Designing a minibinder against a bacterial DUF4258 protein

The target was a bacterial DUF4258 domain-containing protein.

Target sequence: MSTPIEMTWHASQRLQERGAAFDEVEQAVRTGKWQPASHGKWHAAADFPYNAVSPVNGQFYRWKTVDAVFVEELDRIVVVTVKVYYYNS

Starting binder sequence: MSIRELLEAAIDAAERGAPESVVDSIMEQIVEAAGMAIEDADYLWYVIKSGKGRYREIVRILAEASGLSEEEVRRLARRLGRAIRRYERRMAAQ

In silico complex, binder last:
């Protein structure tokens, strides 16, 4: 029923390094407010409780934002990059 | 480094199976040389690999920034796309 969401191979390789999971990326795309980005891209974000050590800098954080950057193809959404922001308050 | 030289370096790095971080760095240098945002390096990867998205706009930007014709840029982009597709297949098999 809903438009399929896929990731480029390149983006999926970096997902673990940045501390995000595909389900979180999917939630950001499906539930976030779509805002325009350069070259006809979109981005959308969602916030999650994290309560863990970030793989990026080794510090503890209570929360994270997963921000997906994506394009619409004719019959699917393709996520081209994912940004993860960690925070405590 | 010229955009032509950077495109050729990306092709070579992908063909020889360099670490992904090496290919990523070259893609970032290409977007920087073209006056694009650093975050557009992932979009460049998508466009070059797939031939989709705003392919003509990207070709035009690269051509304008390099002084190459759009046809020359398209030839390099097609070579890079083939190299990236093979690269990804090899890396996925590891």
């Amino acid at each position: 029923m809903s438009t399929p969401i896929e990731m480029t191979w390149h983006a999926s390789q970096r997902l673990q390094e940045r501390g995000a999971a595909f389900d979180e990326v999917e939630q950001a795309v499906r539930t976030g407010k779509w805002q325009p980005a350069s070259h006809g891209k979109w981005h959308a974000a969602a916030d999650f409780p994290y309560n863990a050590v970030s793989p990026v800098n080794g510090q503890f954080y209570r929360w994270k934002t997963v921000d997906a950057v994506f394009v619409e193809e004719l019959d699917r959404i393709v996520v081209v990059t994912v940004k993860v922001y960690y925070y405590n308050s | 480094m010229s955009i032509r030289e950077l495109l050729e370096a990306a092709i070579d790095a992908a063909e020889r199976g360099a670490p992904e971080s090496v290919v990523d760095s070259i893609m970032e240098q290409i977007v920087e040389a073209a006056g694009m945002a650093i975050e557009d390096a992932d979009y460049l990867w998508y466009v070059i690999k797939s031939g989709k998205g705003r392919y003509r706009e990207i070709v035009r930007i690269l051509a304008e920034a390099s002084g190459l014709s759009e046809e020359e840029v398209r030839r390099l982009a097609r070579r890079l796309g083939r190299a990236i597709r093979r690269y990804e297949r090899r890396m996925a098999a590891q």

Every structure and every verdict on binding here was computed, and none was measured.

The first mutant combined K52I, R54K and I61L in the binder, and it ranked worse than the starting design. K52, in a binder loop, had formed a salt bridge with the target's E73, and nearby R54 had rested against the target's H39. Neither replacement held a steady contact, while position 61 only grazed H39 either way. The binder's I58 moved against H39, but its E20 lost a hydrogen bond to the target's H10. The lost loop contacts were a plausible cause, and the starting design remained the incumbent.

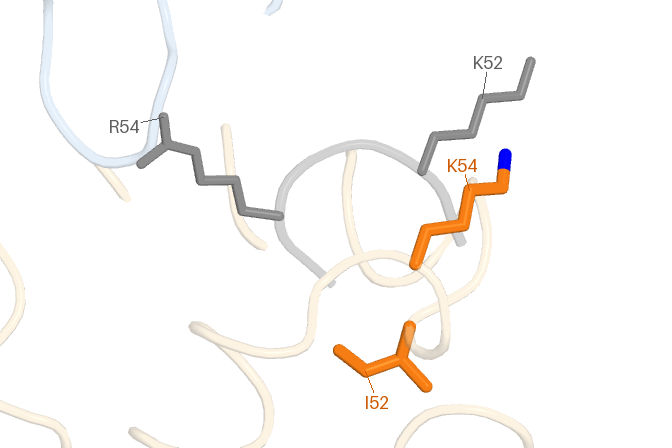
K52I and R54K, with the old binder laid onto the new pose, old side chains gray and new ones orange; target residues, blue in these close-ups, are too distant to be drawn here. Each close-up shows one of several predicted models, with close polar atoms joined by dashes; only those that persist from model to model count as bonds in the text.

Next came D24N, E32L and A37S, which together made the binder far more likely to bind, by the model. D24, on the binder's second helix, had touched and hydrogen-bonded to the target's H10. The neutral amide of N24 hydrogen-bonded to both H10 and the target's R14. The binder's E20 also gained a salt bridge with R14, and its D42 settled against H10. Positions 32 and 37 had no steady target contact before or after. A better polar fit around the target's helix may explain the gain, though no mutation was tested alone. All three were carried forward in the new incumbent.

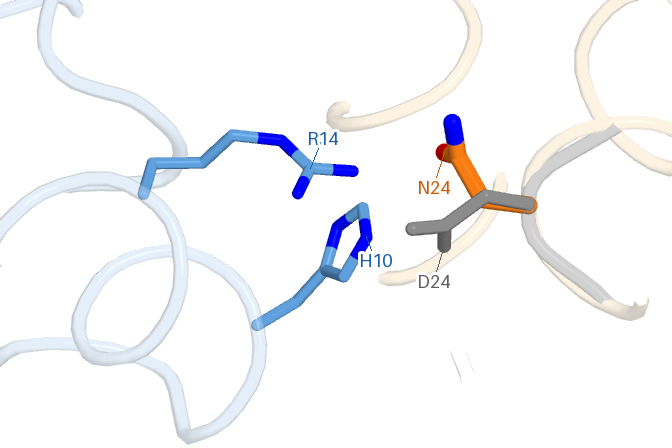
D24N beside the target's H10 and R14.

R54S, on its own, was predicted to weaken binding greatly. The model could no longer place the binder with confidence, so there were no new contacts to read. Arginine had reached from the binder's loop to H39, on a loop of the target, and its long chain and flat tip suit lying against a histidine ring. Serine was probably too short to do the same.

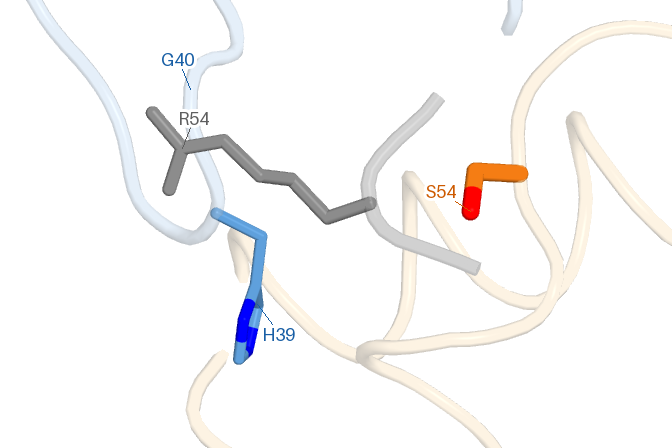
R54S laid onto the earlier design's pose, near the target's H39 and G40.

At the same position, R54N ranked worse than the incumbent, though less severely. Asparagine gave up arginine's close fit against H39 and hydrogen-bonded to that residue's backbone instead. That bond may have softened the loss, but it did not appear to be worth as much as the contact it replaced.

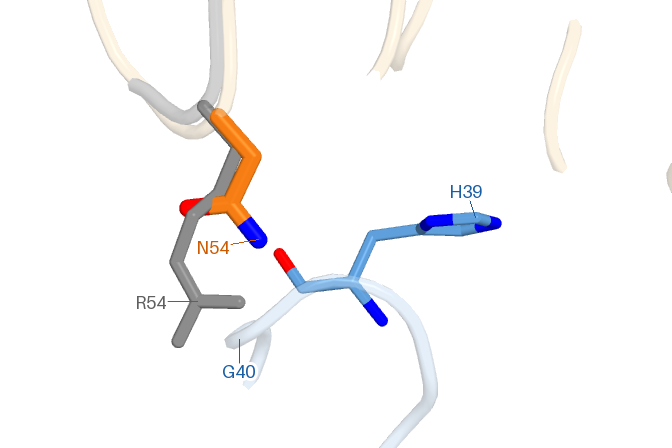
R54N with the target's H39 and G40.

Y46L, on the binder's third helix, was expected to hurt badly. Tyrosine had lain across the target's T8 and the strand residues V71, V78 and V80, while hydrogen-bonding to E73. With leucine, no reliable complex emerged. Leucine is hydrophobic enough for a patch of valines, but it is shorter and has no hydroxyl, so the site seemed to need the ring, the hydrogen bond or both.

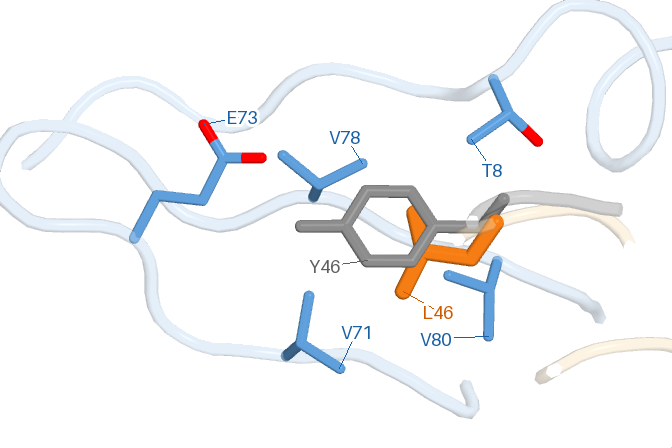
Y46L laid onto the earlier design's pose, among the target's T8, V71, E73, V78 and V80.

The mutant carrying K52Q, R54Q and E88K ranked far worse, and its placement on the target was uncertain. The glutamines removed the positive charge that had paired with the target's E73 and the arginine that had covered H39. E88K reversed a charge on the binder's fifth helix, where glutamate had touched the target's W9. Any of these could have contributed.

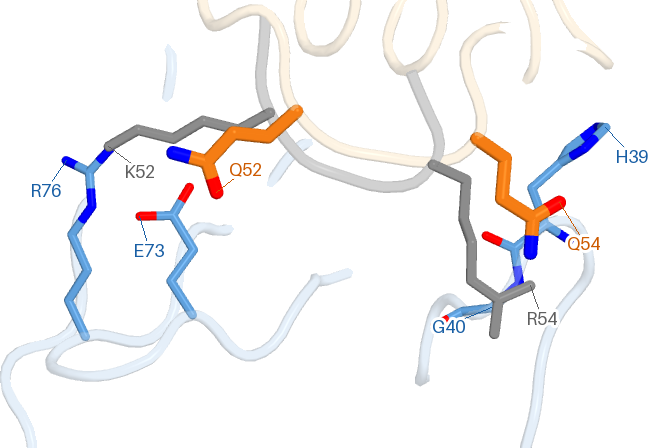
K52Q and R54Q with the target's H39, G40, E73 and R76.

With Y43S, the binder was much less likely to bind, by the model. Y43, about a turn from Y46 on the third helix, had nestled against the target's H39, K41 and V71 and hydrogen-bonded to the backbone of H39. The serine mutant gave no dependable structure of the complex. Serine retains a hydroxyl, but without the ring it presumably could neither fill the space nor reach that backbone.

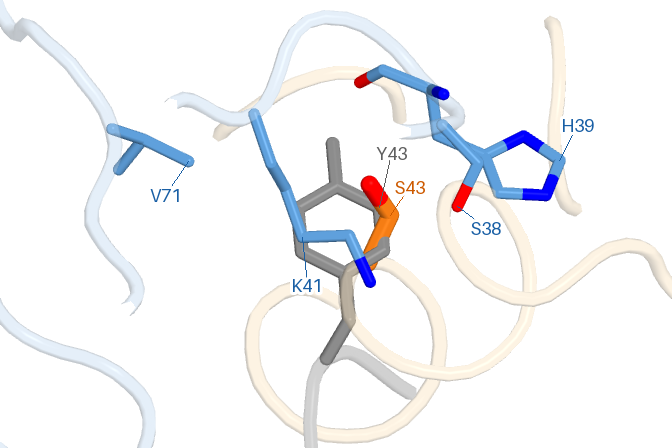
Y43S laid onto the earlier design's pose, near the target's S38, H39, K41 and V71.

Combining R54T, Y87N and E88Y was predicted to weaken binding sharply. The incumbent had used R54 against the target's H39, and both Y87 and E88 against its W9. The model found no convincing arrangement for the mutant. Since short side chains at 54 had already fared poorly alone, this result said little about the two fifth-helix mutations.

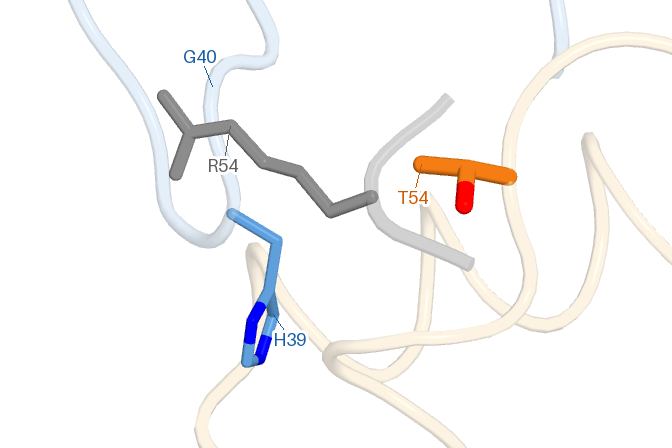
R54T laid onto the earlier design's pose, beside the target's H39 and G40.

K52A was expected to hurt, though the complex still held together in the model. Lysine had leaned on the target's E73 and formed a salt bridge with it, while sitting close to the like charge of the target's R76. Alanine relieved that repulsion but hardly reached E73. The pairing with E73 was apparently worth more than the nearness of R76 cost.

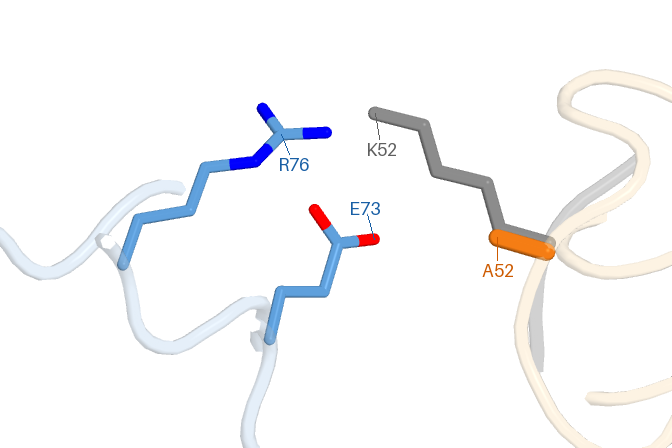
K52A with the target's E73 and R76.

E20L, on the binder's second helix, ranked better than the incumbent. Glutamate had touched the target's W9, hydrogen-bonded to H10 and formed a salt bridge with R14, but it had also sat near the negative charge of the target's E17. Leucine gave up the polar bonds and fitted against W9 and Q13. Elsewhere, the binder's I58 gained contact with H39, while N24 lost its bond to R14, W45 left W9 and Y46 left T8. A nonpolar neighbor for the tryptophan, with no repulsion from E17, may have outweighed those losses. E20L was kept in the new incumbent.

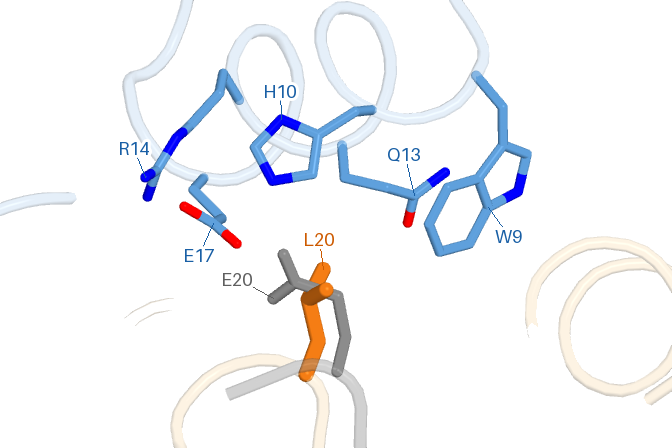
E20L facing the target's W9, H10, Q13, R14 and E17.

The trio of L20K, Y43L and M91L left the binder far less likely to bind, by the model, and without a trustworthy position on the target. Lysine put a charge where leucine had met the target's W9 and Q13, and M91L reshaped another neighbor of W9. Y43L removed the ring and the hydroxyl that had engaged H39. That loss fitted the earlier serine result, though the blame could not be divided.

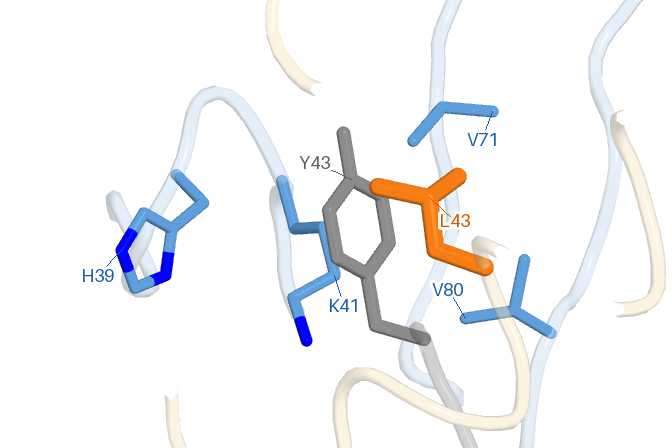
Y43L with the target's H39, K41, V71 and V80.

A9L, K52R and R54N together were predicted to weaken binding. The binder's position 9, on its first helix, stayed out of steady contact. R52 kept the positive charge yet lost the salt bridge to the target's E73, leaving only the unfavorable approach to R76. N54 again bonded to the backbone of H39, and the binder's I58 slipped off that histidine. Charge alone did not seem to secure the bridge, but R54N had already hurt by itself, so the cost of K52R was unclear.

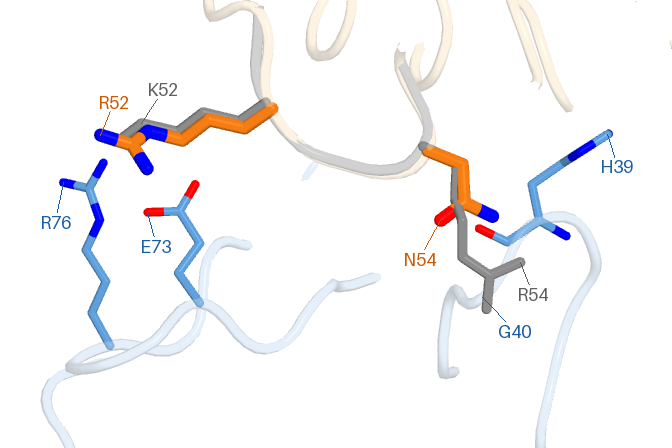
K52R and R54N with the target's H39, G40, E73 and R76.

D40E ranked far worse. Aspartate, on the binder's third helix, had hydrogen-bonded to the target's S38 and formed a salt bridge with its K41. Glutamate carries the same charge on a chain one carbon longer, yet the model could not settle on a binding mode. The likely lesson was one of geometry, with a short side chain needed to put the carboxylate where both partners could use it.

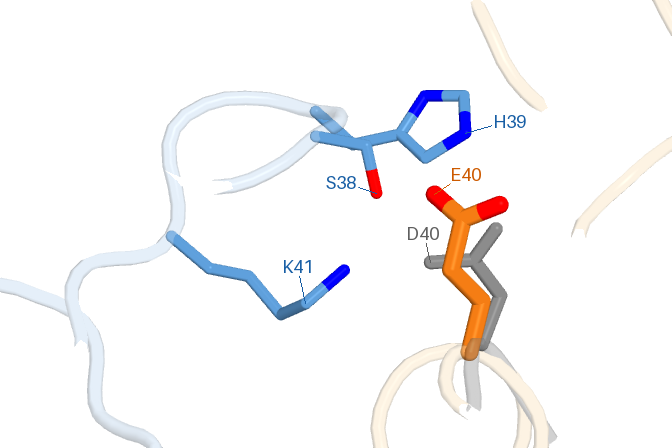
D40E laid onto the earlier design's pose, near the target's S38, H39 and K41.

A mutant with D40Y, K52H and R54Y was also expected to hurt greatly. Aromatic rings replaced the charged side chains that had engaged the target's S38 and K41, its E73, and its H39, respectively. No credible complex resulted. Each position had already proved sensitive alone, and a bulky, neutral tyrosine seemed a poor match for the site that had suited aspartate.

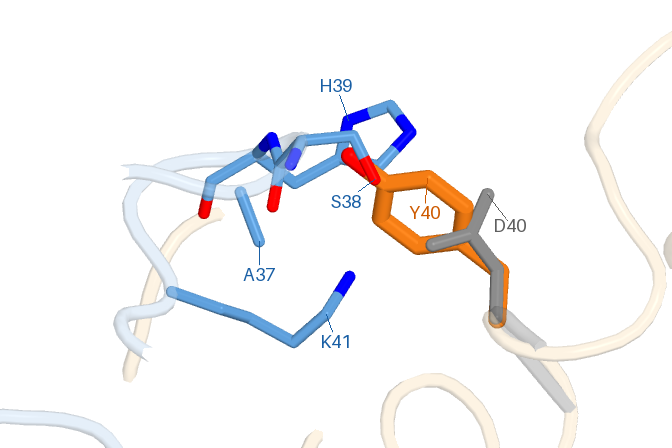
D40Y laid onto the earlier design's pose, beside the target's A37, S38, H39 and K41.

For Y43I, the model predicted much weaker binding and could not locate the binder reliably. Isoleucine offered hydrophobic bulk for the target's V71, but no flat face for H39 and K41 and no hydroxyl for the H39 backbone. Taken with serine, this suggested that neither a small polar group nor an aliphatic chain could stand in for tyrosine.

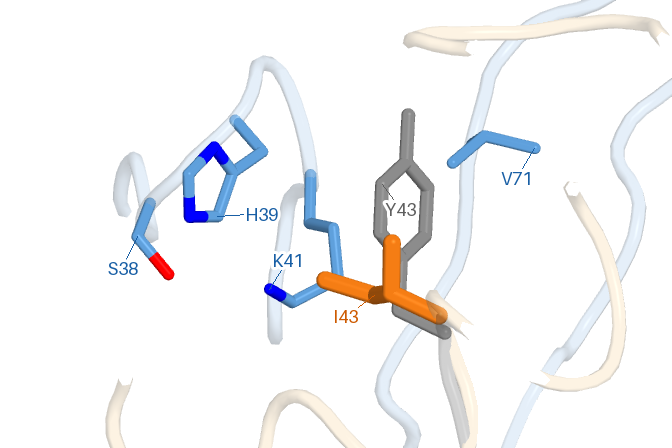
Y43I laid onto the earlier design's pose, among the target's S38, H39, K41 and V71.

L20F, E39M and E57R together ranked far worse. Phenylalanine spread beyond the target's W9 and Q13 to H10 and R14. The binder's N24 switched its hydrogen bond from H10 to R14, its D42 gained a backbone hydrogen bond with H10, and its W45 returned to W9. But M39 merely touched the target's K83, where E39 had made a salt bridge. R57, on the fourth helix, only brushed H39, to which E57 had hydrogen-bonded, and I58 lost H39 too. Those losses may have outweighed the broader contact, or the larger ring may itself have fitted poorly.

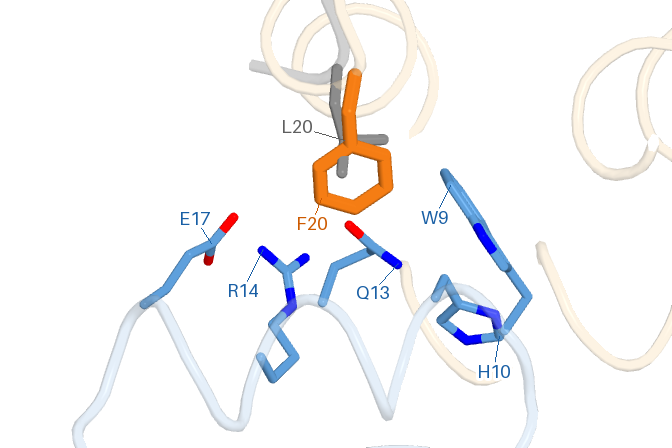
L20F with the target's W9, H10, Q13, R14 and E17.

The best design overall therefore carried E20L, D24N, E32L and A37S. It ranked far better than the start, and its predicted interface was confident.

Final binder sequence: MSIRELLEAAIDAAERGAPLSVVNSIMEQIVLAAGMSIEDADYLWYVIKSGKGRYREIVRILAEASGLSEEEVRRLARRLGRAIRRYERRMAAQ

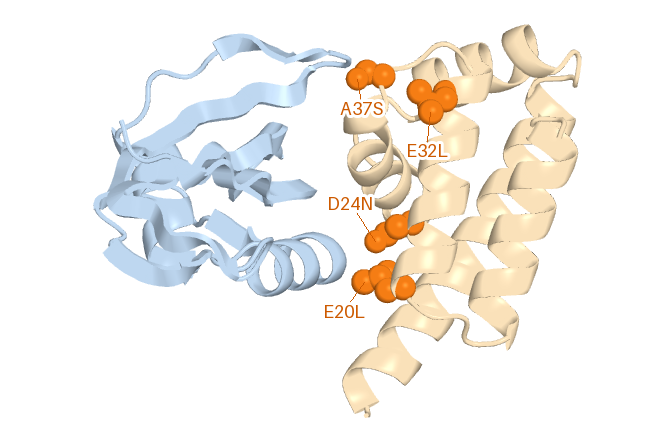
The whole final complex, with the target pale blue, the binder pale orange and the side chains that differ from the start as orange spheres.

For this target, the predictions favored a binder anchored by its third helix, with tyrosine at 43 against the target's H39, K41 and V71, tyrosine at 46 over the valine patch and E73, and a short aspartate at 40 for S38 and K41. In the following binder loop they favored lysine at 52 for E73 and arginine at 54 for H39. Facing the target's helix, they preferred leucine to glutamate at 20, beside W9 and Q13, while asparagine at 24, bonded to H10, came as part of a favorable group.

The binder's E39, E57 and the W9 neighbors Y87, E88 and M91 also supported the modelled interface, but were changed only in combinations, and D42 and W45, beside H10, were never changed. What the predictions argued against was trading either anchoring tyrosine for a smaller side chain, lengthening D40, shortening K52 or R54, and assuming that more contacts would mean a better design.